# A nanobody against a bacterial predicted ATPase

The target, a predicted ATPase from bacteria or possibly one domain of it: MQQHIQNNFIILTGGPGSGKTSLISALGQRGYATSTEAGRAIIRHHQIVDGPALPWKDPAIFAELMLSWEMRSYDSAAESADLVFFDRGVPDIVGYLELSGLEVPAHVRKASGIFRYNPTVFILPPWSEIFTQDTERKQTLEEAERTFHAMVSAYSDCGYALVEVPRVPISERVAFLIETIGAVT

The starting nanobody: QVQLQESGGGLVQPGGSLRLSCAASGRTLSHYDTSWFRQAPGKEREFVAVADHNLIEIFYADSVQGRFTVSRDDAKNTVYLQMNSLKPEDTAVYYCAIDNDEDDMFARPYWGQGTQVTVSA

Co-folded model of the target and the binder:
Amino acid sequence: MQQHIQNNFIILTGGPGSGKTSLISALGQRGYATSTEAGRAIIRHHQIVDGPALPWKDPAIFAELMLSWEMRSYDSAAESADLVFFDRGVPDIVGYLELSGLEVPAHVRKASGIFRYNPTVFILPPWSEIFTQDTERKQTLEEAERTFHAMVSAYSDCGYALVEVPRVPISERVAFLIETIGAVT
Amino acid sequence: QVQLQESGGGLVQPGGSLRLSCAASGRTLSHYDTSWFRQAPGKEREFVAVADHNLIEIFYADSVQGRFTVSRDDAKNTVYLQMNSLKPEDTAVYYCAIDNDEDDMFARPYWGQGTQVTVSA
């Protein structure tokens, strides 16, 4: 089995309500290379063409398209030795399938073993202060926590070490990432 | 909390017009992509239109292209679907939707309750 091990590929993962999108944006604004997650684009495209690859329609086909997109993004980023921050990675697709109550196909598990990132993965926990006390927001926080734990499980099972990103302002989160990456490289 | 309320449906003759409204609370619509779907009796929910948050990229289903138009009133936090030259095959329950705040693989639409449009001779 051939592995694509890229120590310069830094994963950011976590559930909703964690500030991951803002952190990726802040890294990009500071000139770091980033790789975006494919899920929203796939959803928009399949809505427009009446396609089946929607999480609420056919989550298995949706996951296959996410896998293809992530492997392509990985290969494109591997053309440079520069530090690249990934908004999720192949193990997130494992976590997605498990959270959806689906079997993880053998080729998805194989991809998670071949397409390797820095062994240290950053995970962003949900911020309870982002959510209000109303019933809908309480359910959203519970979903965010379940997603967070699913990603912890998926990445740990794939052999990564997870480091929690502290709940601090964006500039301090960026500093934390850079300092921690410097300590492990 | 996100709540979407569609209104403006009703009974109309072929060739007629209706304007559907989707009023939102808990979210500012100008920050989200918005979409319209419809579901006829015994059929699956089908795509009608999607508009990006700036209303620059707007896509319509082939069956409604040129007859339906999406717009938004930011002061009322309301998106509209103007439906012209209505046909019997436009008869359906119409739903508006927005994506949740997270723009990733866990995105889920917030749906409204729907409003009935009936086009009959």
């Amino acid at each position: 089995m051939q592995q694509h091990i890229q120590n310069n590929f830094i994963i950011l993962t976590g559930g909703p309500g964690s500030g991951k999108t803002s952190l990726i944006s802040a890294l990009g604004q500071r000139g770091y290379a980033t790789s975006t997650e494919a899920g929203r684009a796939i959803i928009r495209h399949h809505q427009i063409v009446d396609g089946p690859a929607l999480p609420w329609k056919d989550p298995a086909i949706f996951a296959e398209l996410m896998l293809s997109w992530e492997m392509r993004s990985y290969d494109s980023a591997a053309e440079s030795a520069d530090l690249v921050f990934f908004d999720r990675g192949v193990p997130d697709i494992v976590g997605y399938l498990e959270l959806s109550g689906l079997e993880v196909p053998a080729h998805v598990r194989k991809a998670s073993g071949i397409f390797r990132y820095n062994p240290t993965v950053f995970i962003l926990p949900p911020w309870s202060e982002i959510f209000t006390q109303d019933t809908e927001r309480k359910q959203t926080l519970e979903e965010a926590e379940r997603t967070f734990h699913a990603m912890v499980s998926a990445y740990s099972d794939c052999g990564y070490a997870l480091v929690e990103v502290p709940r601090v302002p964006i500039s301090e989160r960026v500093a934390f990432l850079i300092e921690t990456i410097g300590a492990v490289t | 909390q996100v709540q979407l309320q569609e209104s403006g449906g009703g009974l109309v003759q072929p060739g007629g017009s209706l304007r559907l409204s989707c009023a939102a609370s808990g979210r500012t619509l100008s920050h989200y992509d918005t979409s319209w779907f419809r579901q006829a009796p015994g059929k699956e929910r089908e795509f009608v239109a999607v508009a990006d948050h700036n209303l620059i990229e707007i896509f319509y289903a082939d069956s409604v292209q040129g007859r339906f138009t999406v717009s938004r009133d930011d002061a009322k936090n309301t998106v509209y679907l103007q439906m012209n030259s209505l046909k019997p095959e436009d008869t359906a329950v119409y739903y508006c939707a927005i994506d949740n705040d997270e723009d990733d693989m866990f995105a889920r639409p917030y749906w409204g309750q729907g409003t009935q449009v009936t086009v009959s001779a």

Let's begin with the site. The binder's CDR3 lies across the target's Lys20, Arg40 and Arg88 and a largely hydrophobic patch that includes Phe62, Met66, Tyr96, Leu99 and Met151. Its framework and CDR2 rest around the target's Gln47 and Ile48. Numbering runs sequentially along each chain, without antibody conventions.

Every structure and binding effect here is computed, a model's judgement of the interface rather than a measurement. Each candidate changes the best binder so far, the incumbent, and is compared with it.

## The far end of CDR3

We start with p.Phe106Ile. The binder's Phe106 nestles against the target's Arg88, Tyr96, Leu99, Thr147 and Met151. The candidate comes out behind in the prediction, and the model finds no reliable placement for it. Isoleucine probably cannot span this patch as a flat aromatic ring does.

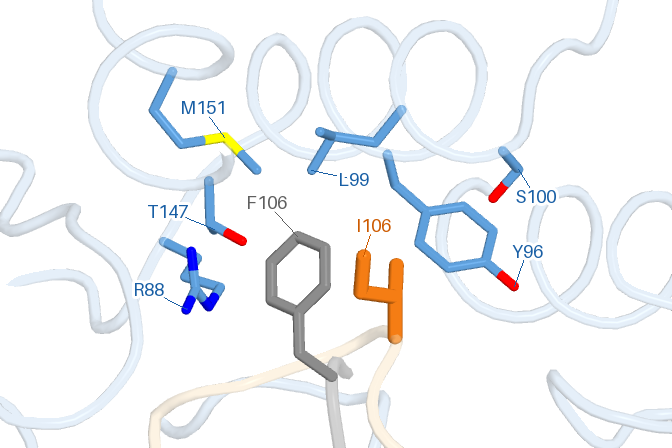
Here is p.Phe106Ile near target Arg88, Tyr96, Leu99 and Met151, with the old side chain gray, the new one orange and target residues blue. Here and below, any dashes link polar atoms that lie close in one sampled model; only those that persist from model to model count as bonds in the text.

Next, p.Pro109Ser replaces a proline that leans on the target's Trp56. We expect a weaker binder, and again the binding geometry is uncertain. Serine may be too small and polar to cover the tryptophan.

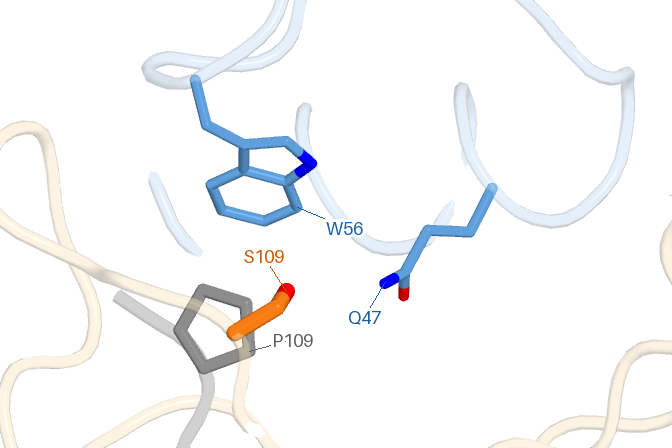
The site of p.Pro109Ser, with target Gln47 and Trp56.

Now consider p.Asp104Gly + p.Phe106Ile. Besides the ring at 106, this removes an aspartate that forms salt bridges with target Lys20 and Arg88 and touches Glu37. The pair comes out behind in the prediction, with no dependable pose. Isoleucine does that alone, so we learn little about glycine. The starting design remains the incumbent.

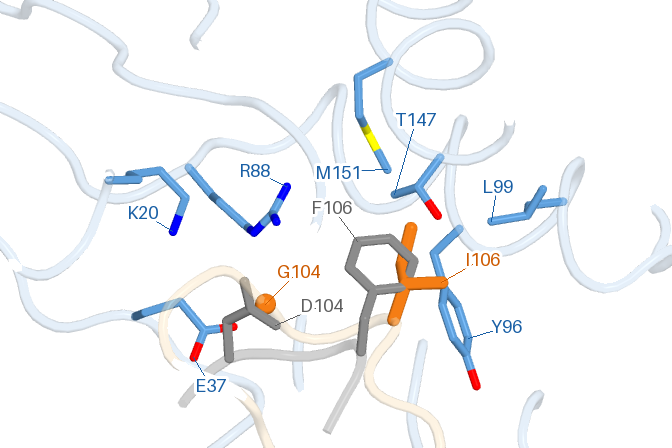
The changes p.Asp104Gly + p.Phe106Ile, among target Lys20, Glu37, Arg88 and Tyr96.

## The acidic stretch of CDR3

In p.Asp99Ser + p.Asn100Asp, the old Asp99 pairs with target Arg40, while Asn100 has no stable partner. This candidate is expected to be a much stronger binder and becomes the incumbent. Yet Ser99 makes no lasting contact, and Asp100 sits near the target's like-charged Asp134. The binder's Phe47 gains a backbone hydrogen bond to target Asp50, and its Arg27 escapes target Arg137, but its Asp33 loses a salt bridge to target Arg44. The local contacts don't explain the gain, and we cannot credit either change alone.

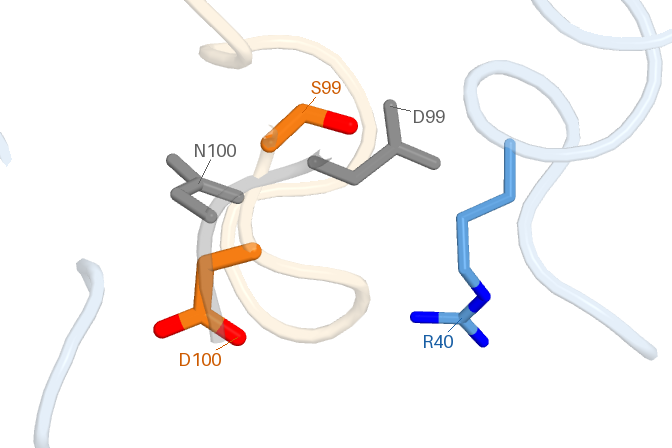
A view of p.Asp99Ser + p.Asn100Asp, with target Arg40.

What about p.Asp104Thr? Asp104 bridges target Lys20 and Arg88, though it also lies near the acidic Glu37 and Asp87. The prediction puts this candidate behind. The pose shifts: threonine hydrogen-bonds to target Glu37 and touches Gly39 and Arg40, and the binder's Met105 leaves target Phe62. Here, the new contacts apparently do not repay the lost salt bridges.

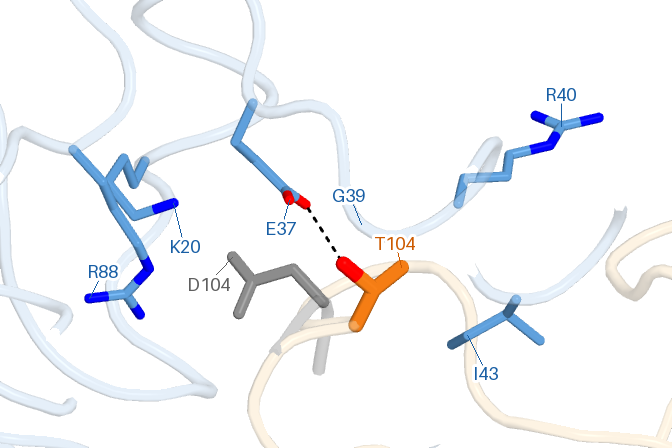
The change p.Asp104Thr, amid target Lys20, Glu37, Arg40 and Arg88.

## CDR1 and the middle of CDR3

With p.His31Tyr + p.Tyr32Ser we visit CDR1, where His31 has no regular partner and Tyr32 only grazes target Asp134 and Glu136. The candidate comes out about level in the prediction, and the incumbent stays. Neither new residue holds onto the target, which suggests these positions are peripheral.

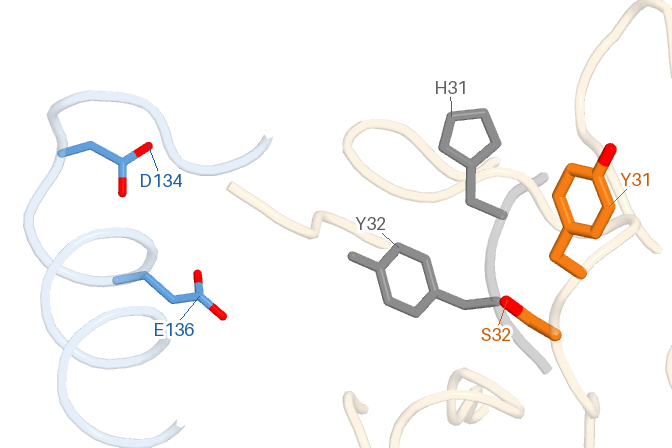
The pair p.His31Tyr + p.Tyr32Ser, with target Asp134 and Glu136.

Back in CDR3, p.Asp101Ser replaces an aspartate that, in the incumbent, forms a salt bridge with target Arg40. A stronger binder is expected, and we carry this change forward. Ser101 hydrogen-bonds to Arg40 through the backbone, the binder's Val50 meets target Ile48, and its Met105 gains a backbone hydrogen bond to target Glu37. Perhaps removing a charge from this crowded acidic loop lets it settle better.

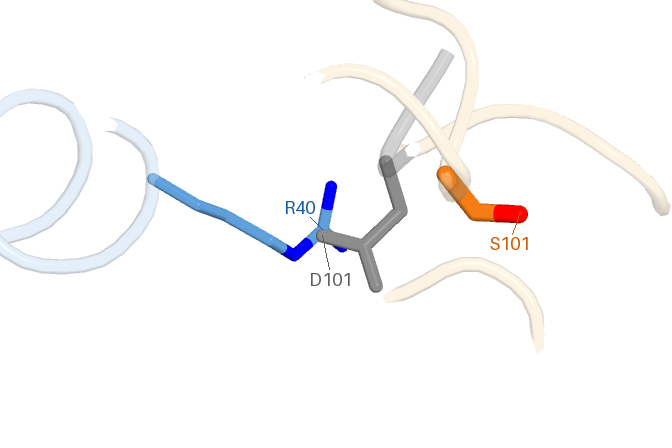
The change p.Asp101Ser, beside target Arg40.

Then comes p.Asp100Ser + p.Phe106Leu. Asp100 has no persistent contact, while Phe106 still covers its patch around target Tyr96. This one falls behind in the prediction. Ser100 finds no partner, leucine retains only target Thr147, and the binder's Met105 loses its backbone bond. The missing ring is the likelier cause, although the changes are not separated.

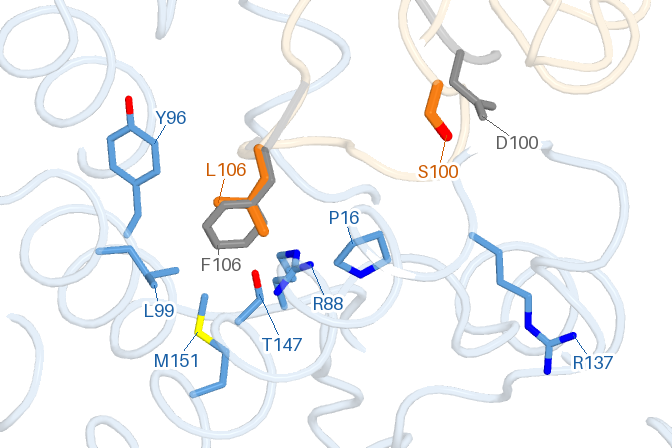
The changes p.Asp100Ser + p.Phe106Leu, with target Pro16, Arg88, Tyr96 and Thr147.

## The CDR2 flank and CDR3

Take p.Phe59Leu + p.Met105Ala. Phe59 rests on target Ile48. Met105 reaches among target Phe62, Met66, Arg88, Asp92 and Tyr96, with its backbone bonded to Glu37. We expect a far weaker binder. Leu59 still touches Ile48, but Ala105 keeps only Phe62. Emptying the space that methionine's long, flexible chain fills is the probable cost, though neither change is tested alone.

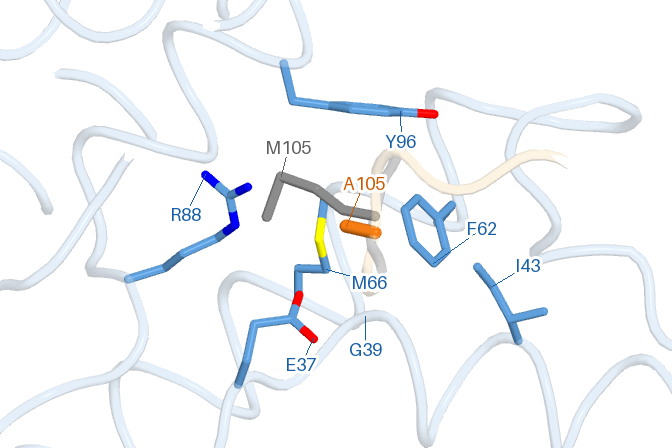
The p.Met105Ala change, facing target Phe62, Met66, Arg88 and Tyr96.

In p.Asp104Thr + p.Pro109Gln, the old residues supply the salt bridges to target Lys20 and Arg88 and the contact with target Trp56. The prediction is roughly a draw, so the incumbent holds. Thr104 hydrogen-bonds to target Glu37 and the Arg40 backbone. Gln109 both lies against Trp56 and hydrogen-bonds to it, and the binder's Ser35 bonds to target Gln47. These gains may offset the lost salt bridges, though the incumbent has also changed since we tried threonine alone.

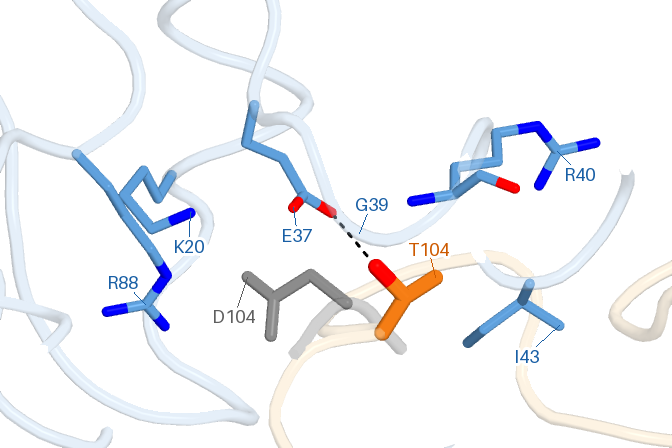
The p.Asp104Thr half of the pair, with target Lys20, Glu37, Arg40, Ile43 and Arg88.

Next is p.Asp104Ile + p.Arg108Leu. Asp104 pairs with target Lys20 and Arg88, and Arg108 with target Glu143. The candidate comes out far behind in the prediction and cannot be placed with confidence. Hydrophobic side chains would leave those target charges unpartnered, a plausible penalty that we cannot divide between the changes.

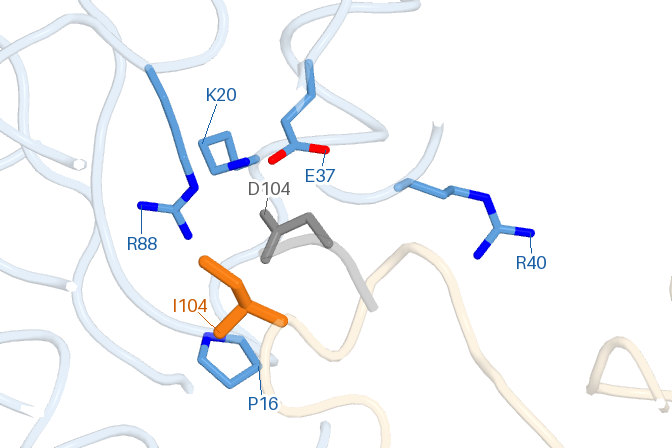
The p.Asp104Ile change, laid onto the incumbent's pose near target Lys20, Glu37 and Arg88.

With p.Asp100Ile + p.Ser101Gly, we replace an aspartate with no steady partner and a serine whose backbone bonds to target Arg40. The expected result is a much weaker binder. Neither new residue engages the target, and the binder's Asp104 loses target Lys20 and Glu37. This pair may alter the loop's shape and so disturb contacts further along.

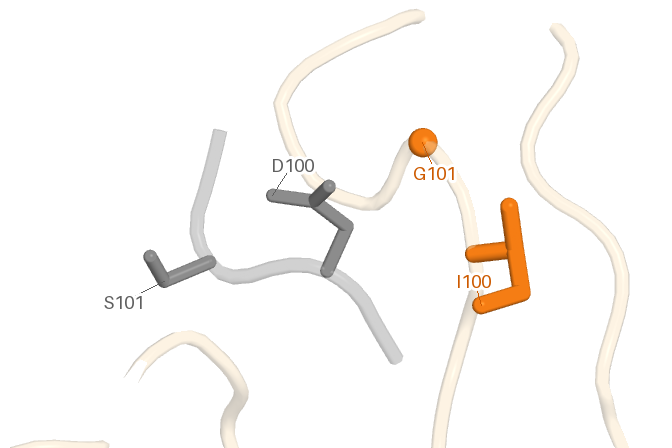
The changes p.Asp100Ile + p.Ser101Gly, with the incumbent laid onto the new pose and no target residue close enough to draw.

Now try p.Phe59Trp + p.Asp103Asn. Phe59 sits on target Ile48, and Asp103 by now only brushes target Arg40. The candidate comes out ahead in the prediction and takes over as incumbent. Trp59 spans target Arg44 and Ile48, and Asn103 meets target Pro16, although the binder's Ser101 and Met105 lose their backbone hydrogen bonds. The broader ring may help, as may shedding another negative charge.

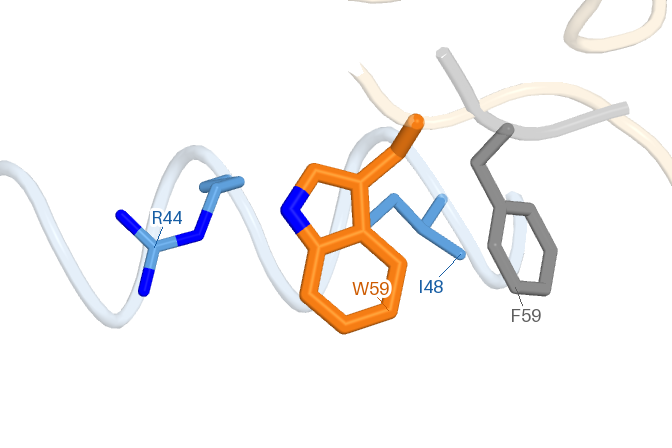
The p.Phe59Trp change, with target Arg44 and Ile48.

## Around the target's Trp56

The change p.Pro109Glu again replaces the proline resting on target Trp56. The prediction places it far behind. Glutamate touches and hydrogen-bonds to Trp56, much as glutamine did, but the binder's Phe37 loses target Gln47. A negative charge may be costly in this partly sheltered spot.

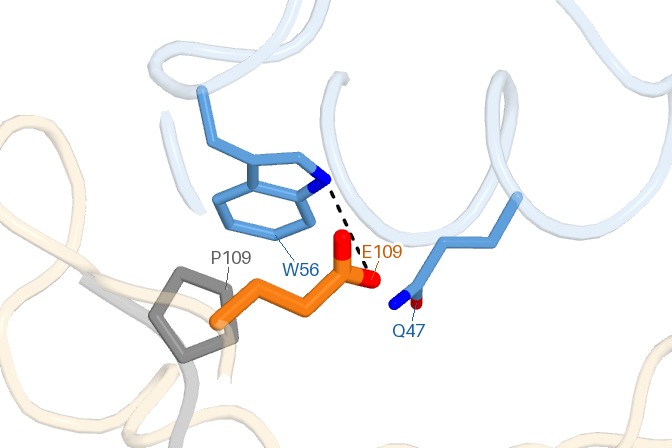
The change p.Pro109Glu, with target Gln47 and Trp56.

Consider also p.Asp104Thr + p.Pro109Glu, replacing the partner of target Lys20 and Arg88 along with that proline. It is expected to be a far weaker binder. Glu109 again bonds to target Trp56, while Thr104 merely rests against target Arg40 and Ile43. The binder's framework loses its contacts with target Gln47 at Phe37 and with target Asp50 at Phe47. Glutamate alone already carries a large predicted penalty, and threonine does not rescue it.

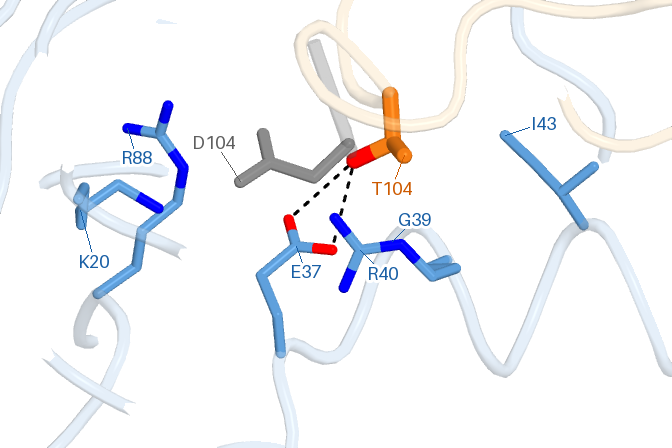
The p.Asp104Thr half of this pair, near target Lys20, Arg40, Ile43 and Arg88.

## The whole interface

The best design carries p.Phe59Trp + p.Asp99Ser + p.Asn100Asp + p.Asp101Ser + p.Asp103Asn. It comes out far ahead of the start in the prediction, with a confidently modelled interface.

Its sequence: QVQLQESGGGLVQPGGSLRLSCAASGRTLSHYDTSWFRQAPGKEREFVAVADHNLIEIWYADSVQGRFTVSRDDAKNTVYLQMNSLKPEDTAVYYCAISDSENDMFARPYWGQGTQVTVSA

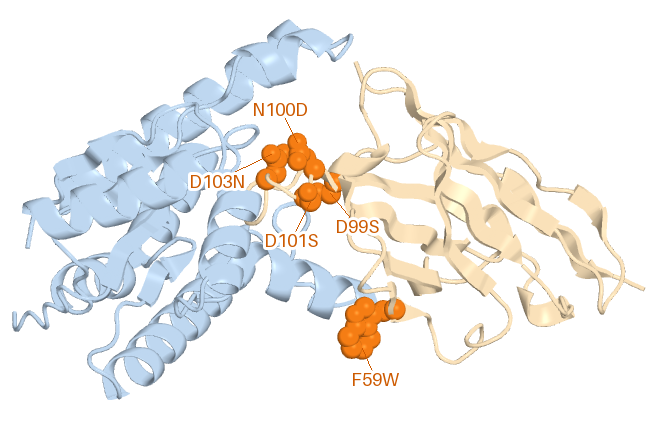
The final complex, with the target pale blue, the binder pale orange and side chains that differ from the start as orange spheres.

So what does this target want? The predictions favor a long hydrophobic side chain at binder position 105, reaching target Phe62 and Met66, and an aromatic ring at 106, covering target Tyr96, Leu99 and Met151. They favor aspartate at 104 for target Lys20 and Arg88, with threonine breaking even only alongside Gln109. Proline at 109 suits target Trp56. On the flank, the preferred design keeps Phe37 and Phe47 around target Gln47 and Ile48, and adds a broad ring at 59.

It also has neutral polar residues at 99, 101 and 103, leaving the binder's Asp33 and Asp52 to pair with target Arg40. The predictions argue against shrinking 105 or 106, serine or glutamate at 109, making both 104 and 108 hydrophobic, and combining isoleucine at 100 with glycine at 101.